Mutating a minibinder against the fatty acid synthase alpha subunit Lsd1

The target, from the fatty acid synthase alpha subunit Lsd1: MSQQADSEKVALEYLAQQQAQSLVRQTGIGVDIELIADINIENETFIERNFTAAEQEYCWARPNPHASFAGKWCAKEAVIKAVSSADLEHEKVWVKGSAAPLIDIEITIGASGAPMVVLHGEAKEAVEKTGVTQIKVSISHIDKFAIATAIANMW

The starting binder, a minibinder of 90 residues: MDEREIARLARELLDEFDPEEDARLLAIFIIVVFAEYAERNGSPEEREAIYEFLFDVLEAGNEDDGEEIIRLVEEFKEEHPGLDFDFDDQ

This is the structural model for those sequences.
Amino acid sequence: MSQQADSEKVALEYLAQQQAQSLVRQTGIGVDIELIADINIENETFIERNFTAAEQEYCWARPNPHASFAGKWCAKEAVIKAVSSADLEHEKVWVKGSAAPLIDIEITIGASGAPMVVLHGEAKEAVEKTGVTQIKVSISHIDKFAIATAIANMW
Amino acid sequence: MDEREIARLARELLDEFDPEEDARLLAIFIIVVFAEYAERNGSPEEREAIYEFLFDVLEAGNEDDGEEIIRLVEEFKEEHPGLDFDFDDQ
Repeated sequence: MSQQADSEKVALEYLAQQQAQSLVRQTGIGVDIELIADINIENETFIERNFTAAEQEYCWARPNPHASFAGKWCAKEAVIKAVSSADLEHEKVWVKGSAAPLIDIEITIGASGAPMVVLHGEAKEAVEKTGVTQIKVSISHIDKFAIATAIANMW
Repeated sequence: MDEREIARLARELLDEFDPEEDARLLAIFIIVVFAEYAERNGSPEEREAIYEFLFDVLEAGNEDDGEEIIRLVEEFKEEHPGLDFDFDDQ
């Protein structure tokens, strides 16, 4: 009697845990496209506020630095959108106005040459509160545009 | 630019795009279109399946593997025949 009731409780708790994991497992997707010309890379203040030293060093070393900066800008915006999309609760992930400090969403280059996301400061703290554990990005260019996607998940 | 405008632009560029030229761009276009489709349908099960598929597409694009992207699309369509995608035509 008691042992059977305990076994049923454990089984029910296991099933409830499986259901809860399914409900918590959320994925967010963000997409951004920008005119490359709209990213003012000649404005030193704008660059210093929004890009890390490593990002700046990388972009200036590219054959088209303007496009490279625009690509990273698109990726940062896509990450913001993806994390917001993945949020299970009604609370805002970012500070009011979606003005997350973009310098804190660093876009680096992985070993394969693919872009990667490194979160710092306020962006890192905000994302940690959401349960998002992985953010992947992709960046490309077509015509006069930069385009990026980001996928944020909780697994 | 908002997501609806981005999807519209992506569809226009897709008509002129050669998928064999740039696997990363192909992956991004697929993600844009399928994500917009998933949002319109609203089913949690469909959204999750699409999003898992798009994660694989993103990774294949980042590996510059256009053949894998095409294979993933074909496999997804076989596994989900009830989903209707406007860009099945080449």

The site lies mainly on the target's strands, where hydrophobic residues such as Ile29, Val31, Ile147 and Ile151 mix with polar ones such as Lys136, Ser138 and Ser140. The starting binder reaches this surface with three helices. All structures and changes in binding described here come from computation, and none has been measured.

Each design mutates the parent, the best binder so far. Its mutations are carried forward only if it becomes the new parent.

What happens when Asn62Gln lengthens an amide side chain on the binder's third helix? The design is predicted to bind worse than the parent. Asn62 rests against the target's Ala114 and forms hydrogen bonds with its Ser138 and the backbone of its Val137. Glutamine keeps only the backbone bond, and the binder's Leu58 loses contact with target Val137 and Ser138. The extra methylene probably spoils a close polar fit, despite a new salt bridge between binder Glu59 and target Lys136.

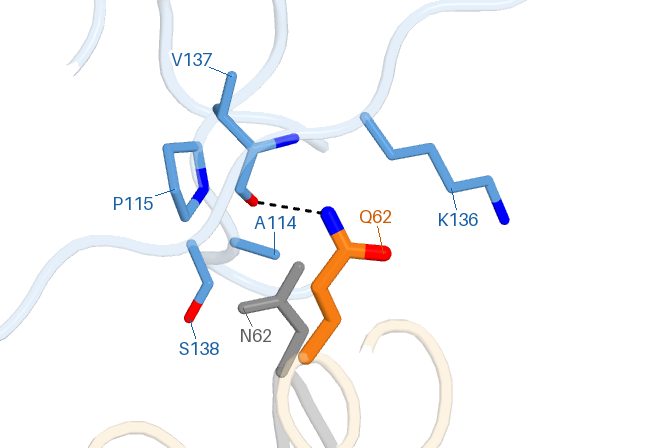
Asn62Gln, with the old side chain in gray, the new one in orange, and target residues including Ala114, Val137 and Ser138 in blue. Dashes in these pictures mark polar contacts in a single prediction; the description keeps to bonds found in a majority of the models.

How does a larger aromatic ring, Tyr51Trp, fare on the same helix? Predicted affinity decreases sharply. Tyrosine lies against the target's Thr27 and Ile29, whereas tryptophan keeps only Ile29. Farther away, binder Ile28 parts from target Thr149, and binder Leu58 from target Ser138. These distant losses suggest that the bulkier ring disturbs how the helices sit on the strands.

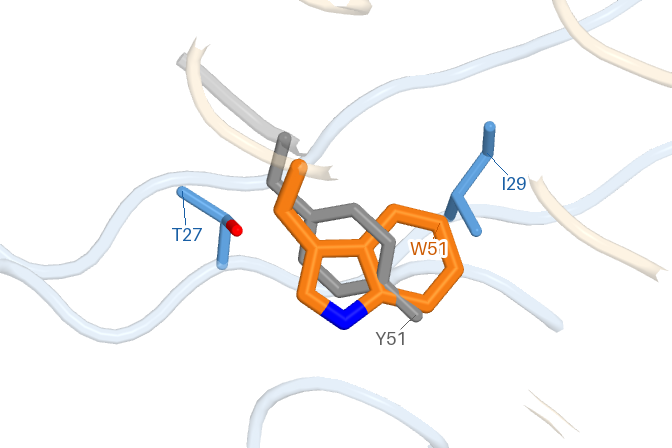
Tyr51Trp beside the target's Thr27 and Ile29.

What does Phe55Trp do, one turn farther along? This design scores above the parent and takes its place. Tryptophan preserves the contacts that phenylalanine makes with the target's Gln134, Lys136 and Ile151, and extends to its Asn153 and Trp155. The broader ring seems to cover surface that the smaller one leaves open. Elsewhere, binder Glu59 settles against target Lys136, while target Arg25 gains a salt bridge with binder Glu39 but also comes near the like charge of binder Arg47.

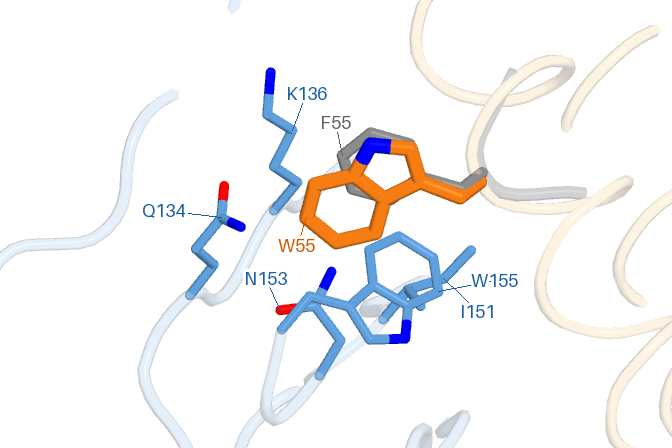
Phe55Trp among the target's Gln134, Lys136, Ile151, Asn153 and Trp155.

What follows from shortening two third-helix side chains with Arg47Ala and Glu52Asp? Predicted affinity is about the same, and the parent stays. Alanine removes the positive charge near the target's Arg25, while aspartate gives up the glutamate's contact with target Trp155. Binder Trp55 also loses target Trp155, and binder Glu39 loses its salt bridge. Relief of repulsion may offset these losses, or none of them may matter much.

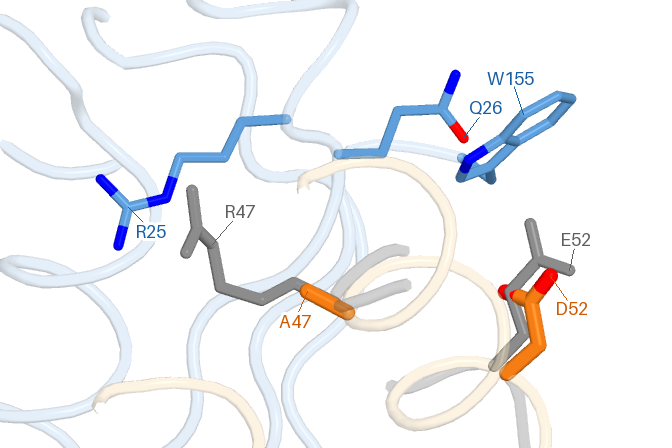
Arg47Ala and Glu52Asp with the target's Arg25, Gln26 and Trp155.

How does the third helix respond to Trp55Glu together with Asn62Ser? The design is predicted to bind far worse. It cannot be placed reliably on the target, so its contacts are unknown. Glutamate replaces a broad ring that covers the target's Ile151 and its neighbors, and serine may be too short for the hydrogen bonds of Asn62. Either could be costly, and their effects cannot be separated here.

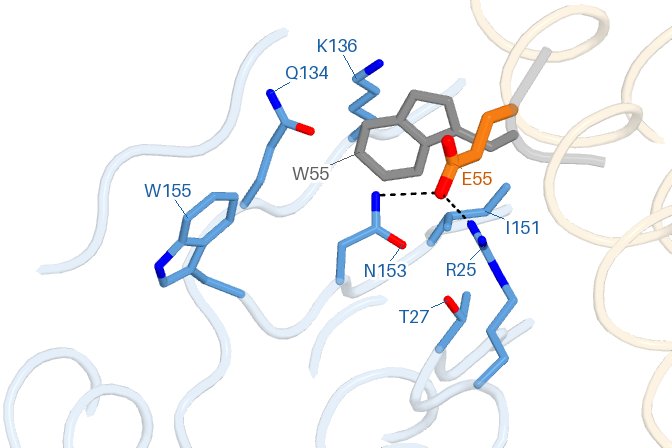
Trp55Glu with target residues including Gln134, Lys136, Ile151 and Trp155.

What if Glu52Asp is paired with nearby Leu54Glu? The pair scores below the parent. Leu54 sits against the target's Ile29, but glutamate only grazes that residue and target Ile151, and Asp52 scarcely reaches target Trp155. The salt bridge from binder Glu39 to target Arg25 also goes. A charge beside two isoleucines is the likelier problem, since Glu52Asp also appears in an earlier design that changes little, although Leu54Glu is not tested alone.

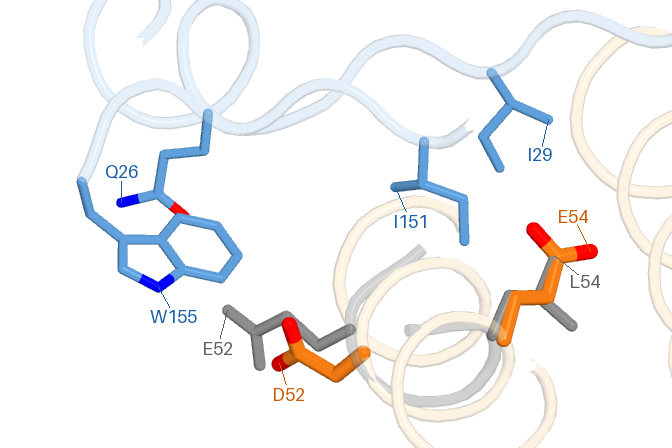
Leu54Glu and Glu52Asp near the target's Ile29, Ile151 and Trp155.

What is the effect of Glu63Ala, which takes a charge off the third helix? The design scores about level with the parent and is not kept. Neither side chain makes a lasting contact with the target, which probably explains the indifference, even next door to the binder's Asn62. Binder Leu54 loses its contact with target Ile29 at no evident cost.

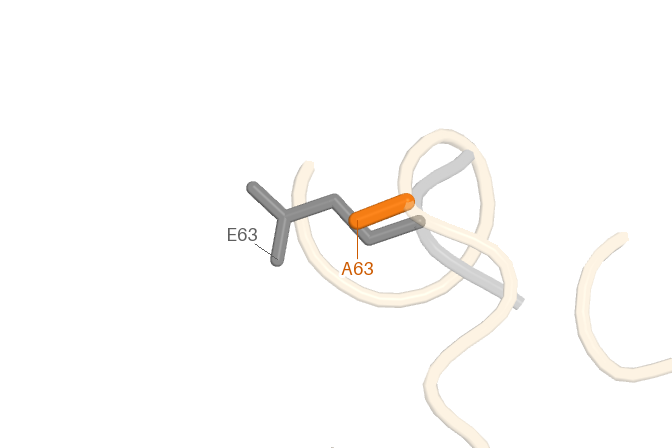
Glu63Ala, with no target residue near enough to draw.

How do Ile28Val on the second helix and Leu58Trp on the third fare together? Predicted affinity decreases greatly, and no dependable bound arrangement emerges. In the parent, Ile28 lies over the target's Ser138, Ile139, Ser140, Ile147 and Thr149, and Leu58 over the target's Lys136, Val137, Ser138 and Ile151. Shrinking one central side chain while greatly enlarging the other plausibly keeps the helices from lying flat, but neither mutation can be singled out.

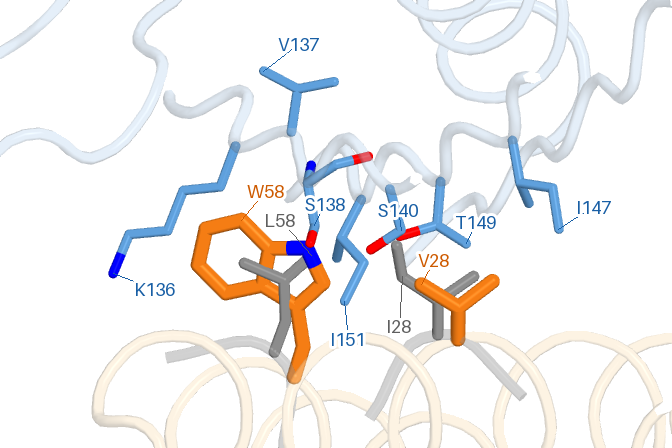
Leu58Trp and Ile28Val with target residues including Lys136, Ser138, Ile147 and Ile151.

What about an aromatic ring on the second helix, Ile28Tyr? The design is predicted to bind worse. Tyrosine retains the target's Ile147 and Thr149 and adds its Ala148, but leaves the neighboring target strand, from Ser138 to Ser140. The compact, branched isoleucine appears to span both strands in a way that the long, flat ring cannot.

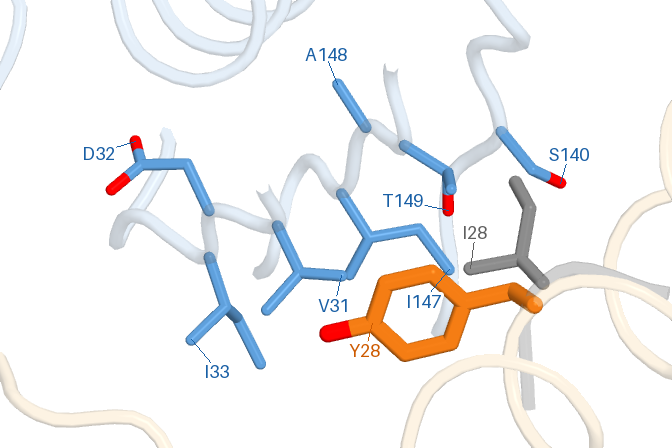
Ile28Tyr with target residues including Ser140, Ile147, Ala148 and Thr149.

What does the same ring do on the third helix, as Leu54Tyr? It scores far below the parent. Tyrosine still touches the target's Ile29, as leucine does, so the local contact does not explain the drop. The losses lie elsewhere: binder Ile31, Ala35 and Glu52 separate from target Thr149, Ile29 and Trp155, respectively. The larger ring may push the surrounding helices out of position.

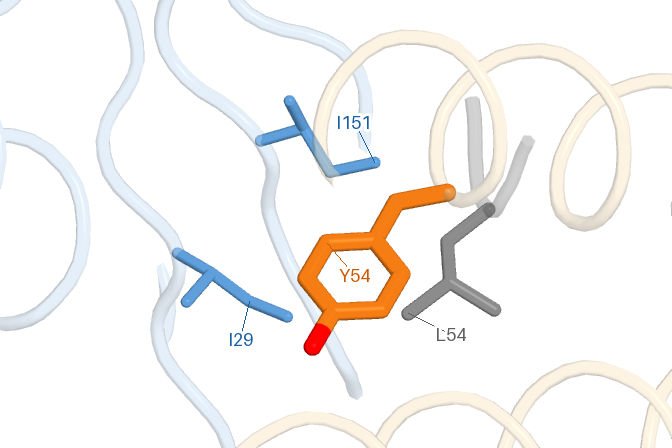
Leu54Tyr beside the target's Ile29 and Ile151.

What happens when Asp15Pro puts a proline in the first helix? Predicted affinity increases, and this design becomes the parent, carrying Pro15 along with Trp55. Neither aspartate nor proline steadily touches the target. Binder Asn62 gains packing against target Ser138, while binder Leu9 and Leu13 lose their contacts with target Ile33, Phe145 and Ile142. Proline restricts the backbone and may reposition the helix, but the contacts do not account for the gain.

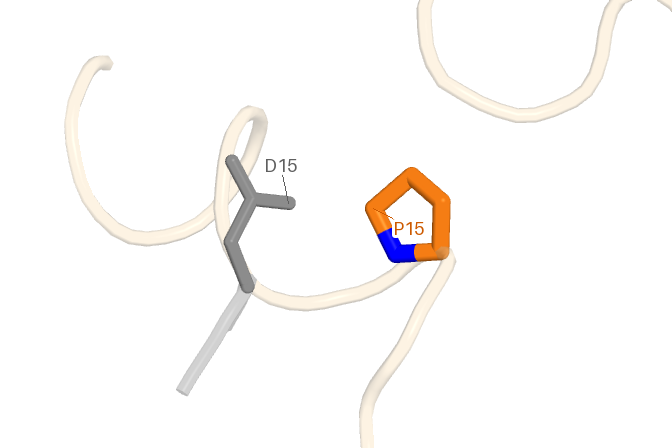
Asp15Pro, with the old binder laid onto the new pose and no target residue close enough to show.

How does Leu13Gly in the first helix combine with Glu52Asn in the third? The combination is predicted to bind worse than the parent. Glycine loses the leucine's faint contact with target Ile142, while asparagine, like glutamate in this parent, only brushes target Trp155. Binder Leu14 picks up target Ile142, but binder Ile28 loses target Ser140. Glycine could loosen the helix, though a contribution from asparagine cannot be excluded.

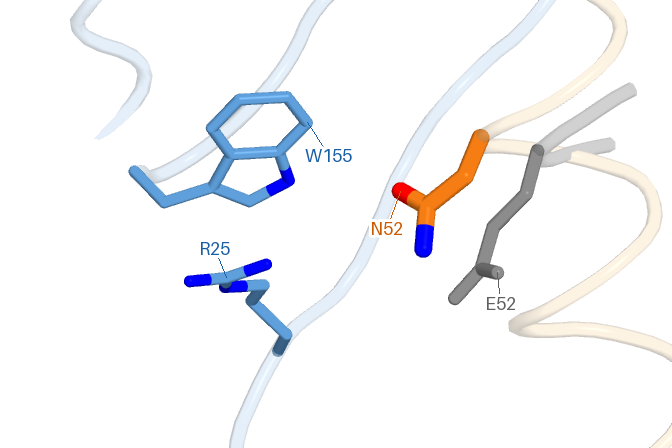
Glu52Asn near the target's Arg25 and Trp155.

What comes of Arg47Gln, which neutralizes a charge on the third helix? Predicted affinity is essentially unchanged, so Arg47 stays. In this parent the arginine has no persistent partner on the target, and glutamine finds none either. There seems to be little attraction or repulsion for the mutation to remove.

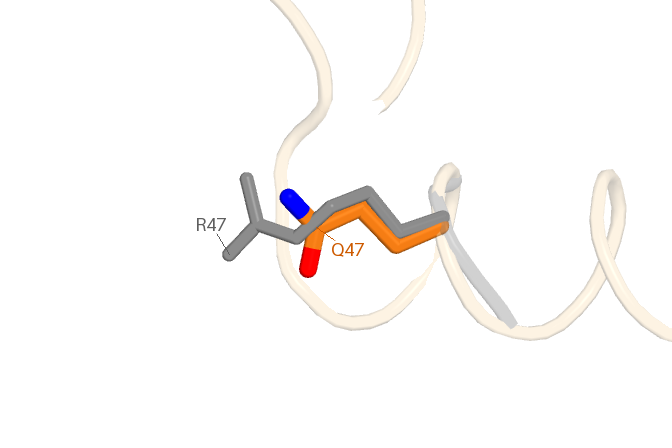
Arg47Gln, with no target residue within drawing distance.

What is the result of Glu3Leu in the first helix and Glu48Leu in the third? The design is predicted to bind better, and both mutations pass into the new parent. Glu48 only skims the target's Leu23 and Val24, whereas Leu48 nestles against Ala20 and Leu23 on that target helix. Binder Glu45 gains contacts with target Gln17 and Ala20, although binder Ile28 loses target Thr149. Position 3 stays marginal, with leucine just grazing target Val31. A better hydrophobic match at position 48 is a reasonable explanation, but neither mutation is tested separately, so the gain belongs to the pair.

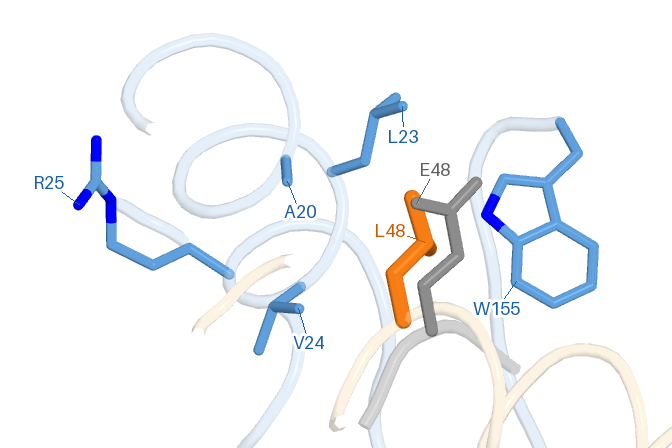
Glu48Leu with target residues including Ala20, Leu23 and Val24.

How does Ile28Val fare on its own? Predicted affinity decreases. Valine, one carbon smaller, touches the target's Ile147 and Thr149 but no longer reaches its Ser138, Ile139 or Ser140. The hydrogen bonds from binder Asp22 to target Ser140 and from binder Asn62 to target Ser138 also disappear. Valine and tyrosine both give up the same strand, which suggests that shape matters here as well as hydrophobic character.

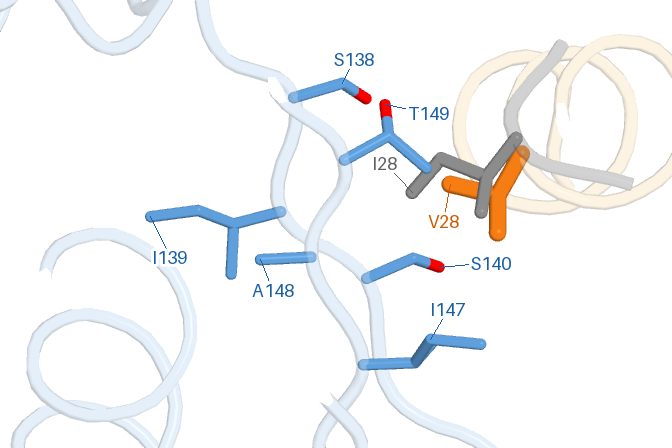
Ile28Val with the target's Ser138 to Ser140 and Ile147 to Thr149.

What does exchanging an acid for its amide, Glu39Gln, do on the second helix? The design and the parent score about alike, and the parent is retained. Neither residue holds a steady contact with the target. The salt bridge to target Arg25 seen in an earlier parent is already absent, so the charge probably has little to contribute.

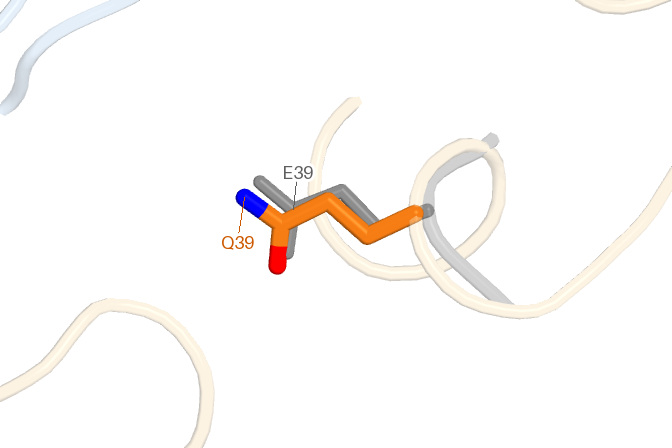
Glu39Gln, with no target residue close enough to appear.

How does Ser43Thr fare in the loop between the second and third helices? Predicted binding stays much as it is, and the mutation is not carried forward. Serine and threonine both lack a stable target contact, so the added methyl group presumably finds no target surface to cover.

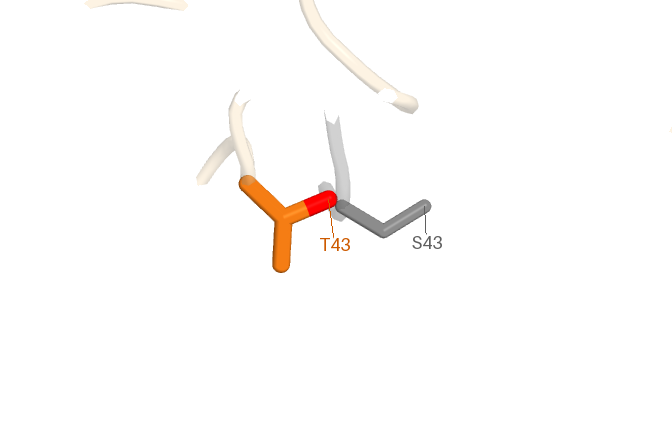
Ser43Thr, with no target residue near enough to include.

What happens when Leu58Lys and Glu59Lys place adjacent positive charges on the third helix? The design scores far below the parent, and its position on the target is too uncertain to assign contacts. In the parent, Leu58 presses against the target's Lys136, Val137 and Ile151, and Glu59 forms a salt bridge with that same lysine. The pair probably trades both packing and attraction for repulsion, though each mutation's share is unknown.

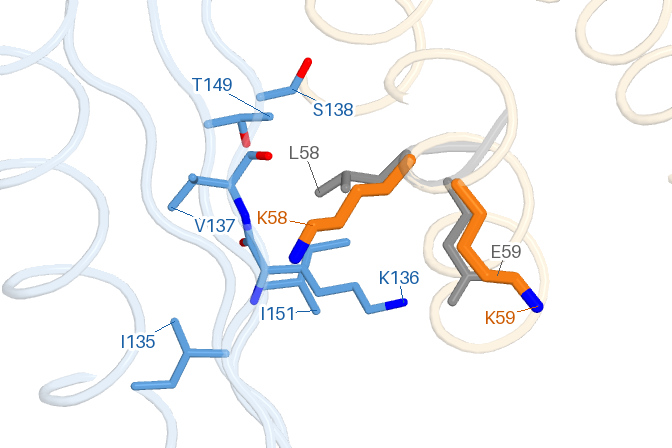
Leu58Lys and Glu59Lys, laid onto the earlier design's pose, with target residues including Lys136, Val137 and Ile151.

The best design overall carries Glu3Leu, Asp15Pro, Glu48Leu and Phe55Trp. It is predicted to bind far better than the starting binder, and its interface is modelled with confidence.

Its sequence: MDLREIARLARELLPEFDPEEDARLLAIFIIVVFAEYAERNGSPEERLAIYEFLWDVLEAGNEDDGEEIIRLVEEFKEEHPGLDFDFDDQ

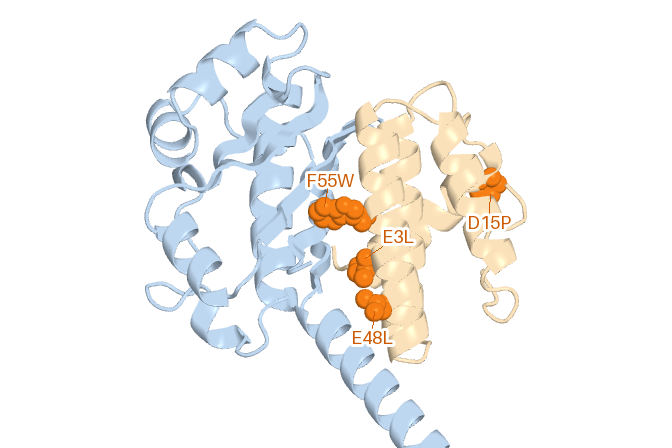
The whole final complex, with the target in pale blue, the binder in pale orange and the side chains that differ from the start as orange spheres.

The predictions favor a binder that covers the target's strands with closely fitted hydrophobic side chains. Binder position 28 does best with isoleucine, which spans the target's Ser138 to Ser140 and Ile147. Position 55 favors tryptophan, reaching across target Ile151 to Asn153 and Trp155. Near target Ile29, the binder does better with tyrosine than tryptophan at 51, and with leucine than tyrosine at 54. Leucine at 58 covers target Val137 and Ile151, although its replacements are tested only in pairs.

Around this core, the favored design keeps binder Asn62 for hydrogen bonds to target Val137 and Ser138, binder Asp22 bonded to target Ser140, and binder Glu59 opposite target Lys136. Binder Leu48, gained together with Leu3, extends the interface onto the target helix at Ala20 and Leu23, and binder Pro15 helps without a steady contact of its own.

The predictions argue against extra bulk at binder positions 51 and 54, valine or tyrosine at 28, and a longer amide at 62. Designs that put a charge at 54, 55 or 58 also fare poorly, each alongside a second mutation. The substitutions tried at binder positions 39, 43, 47 and 63 make little predicted difference.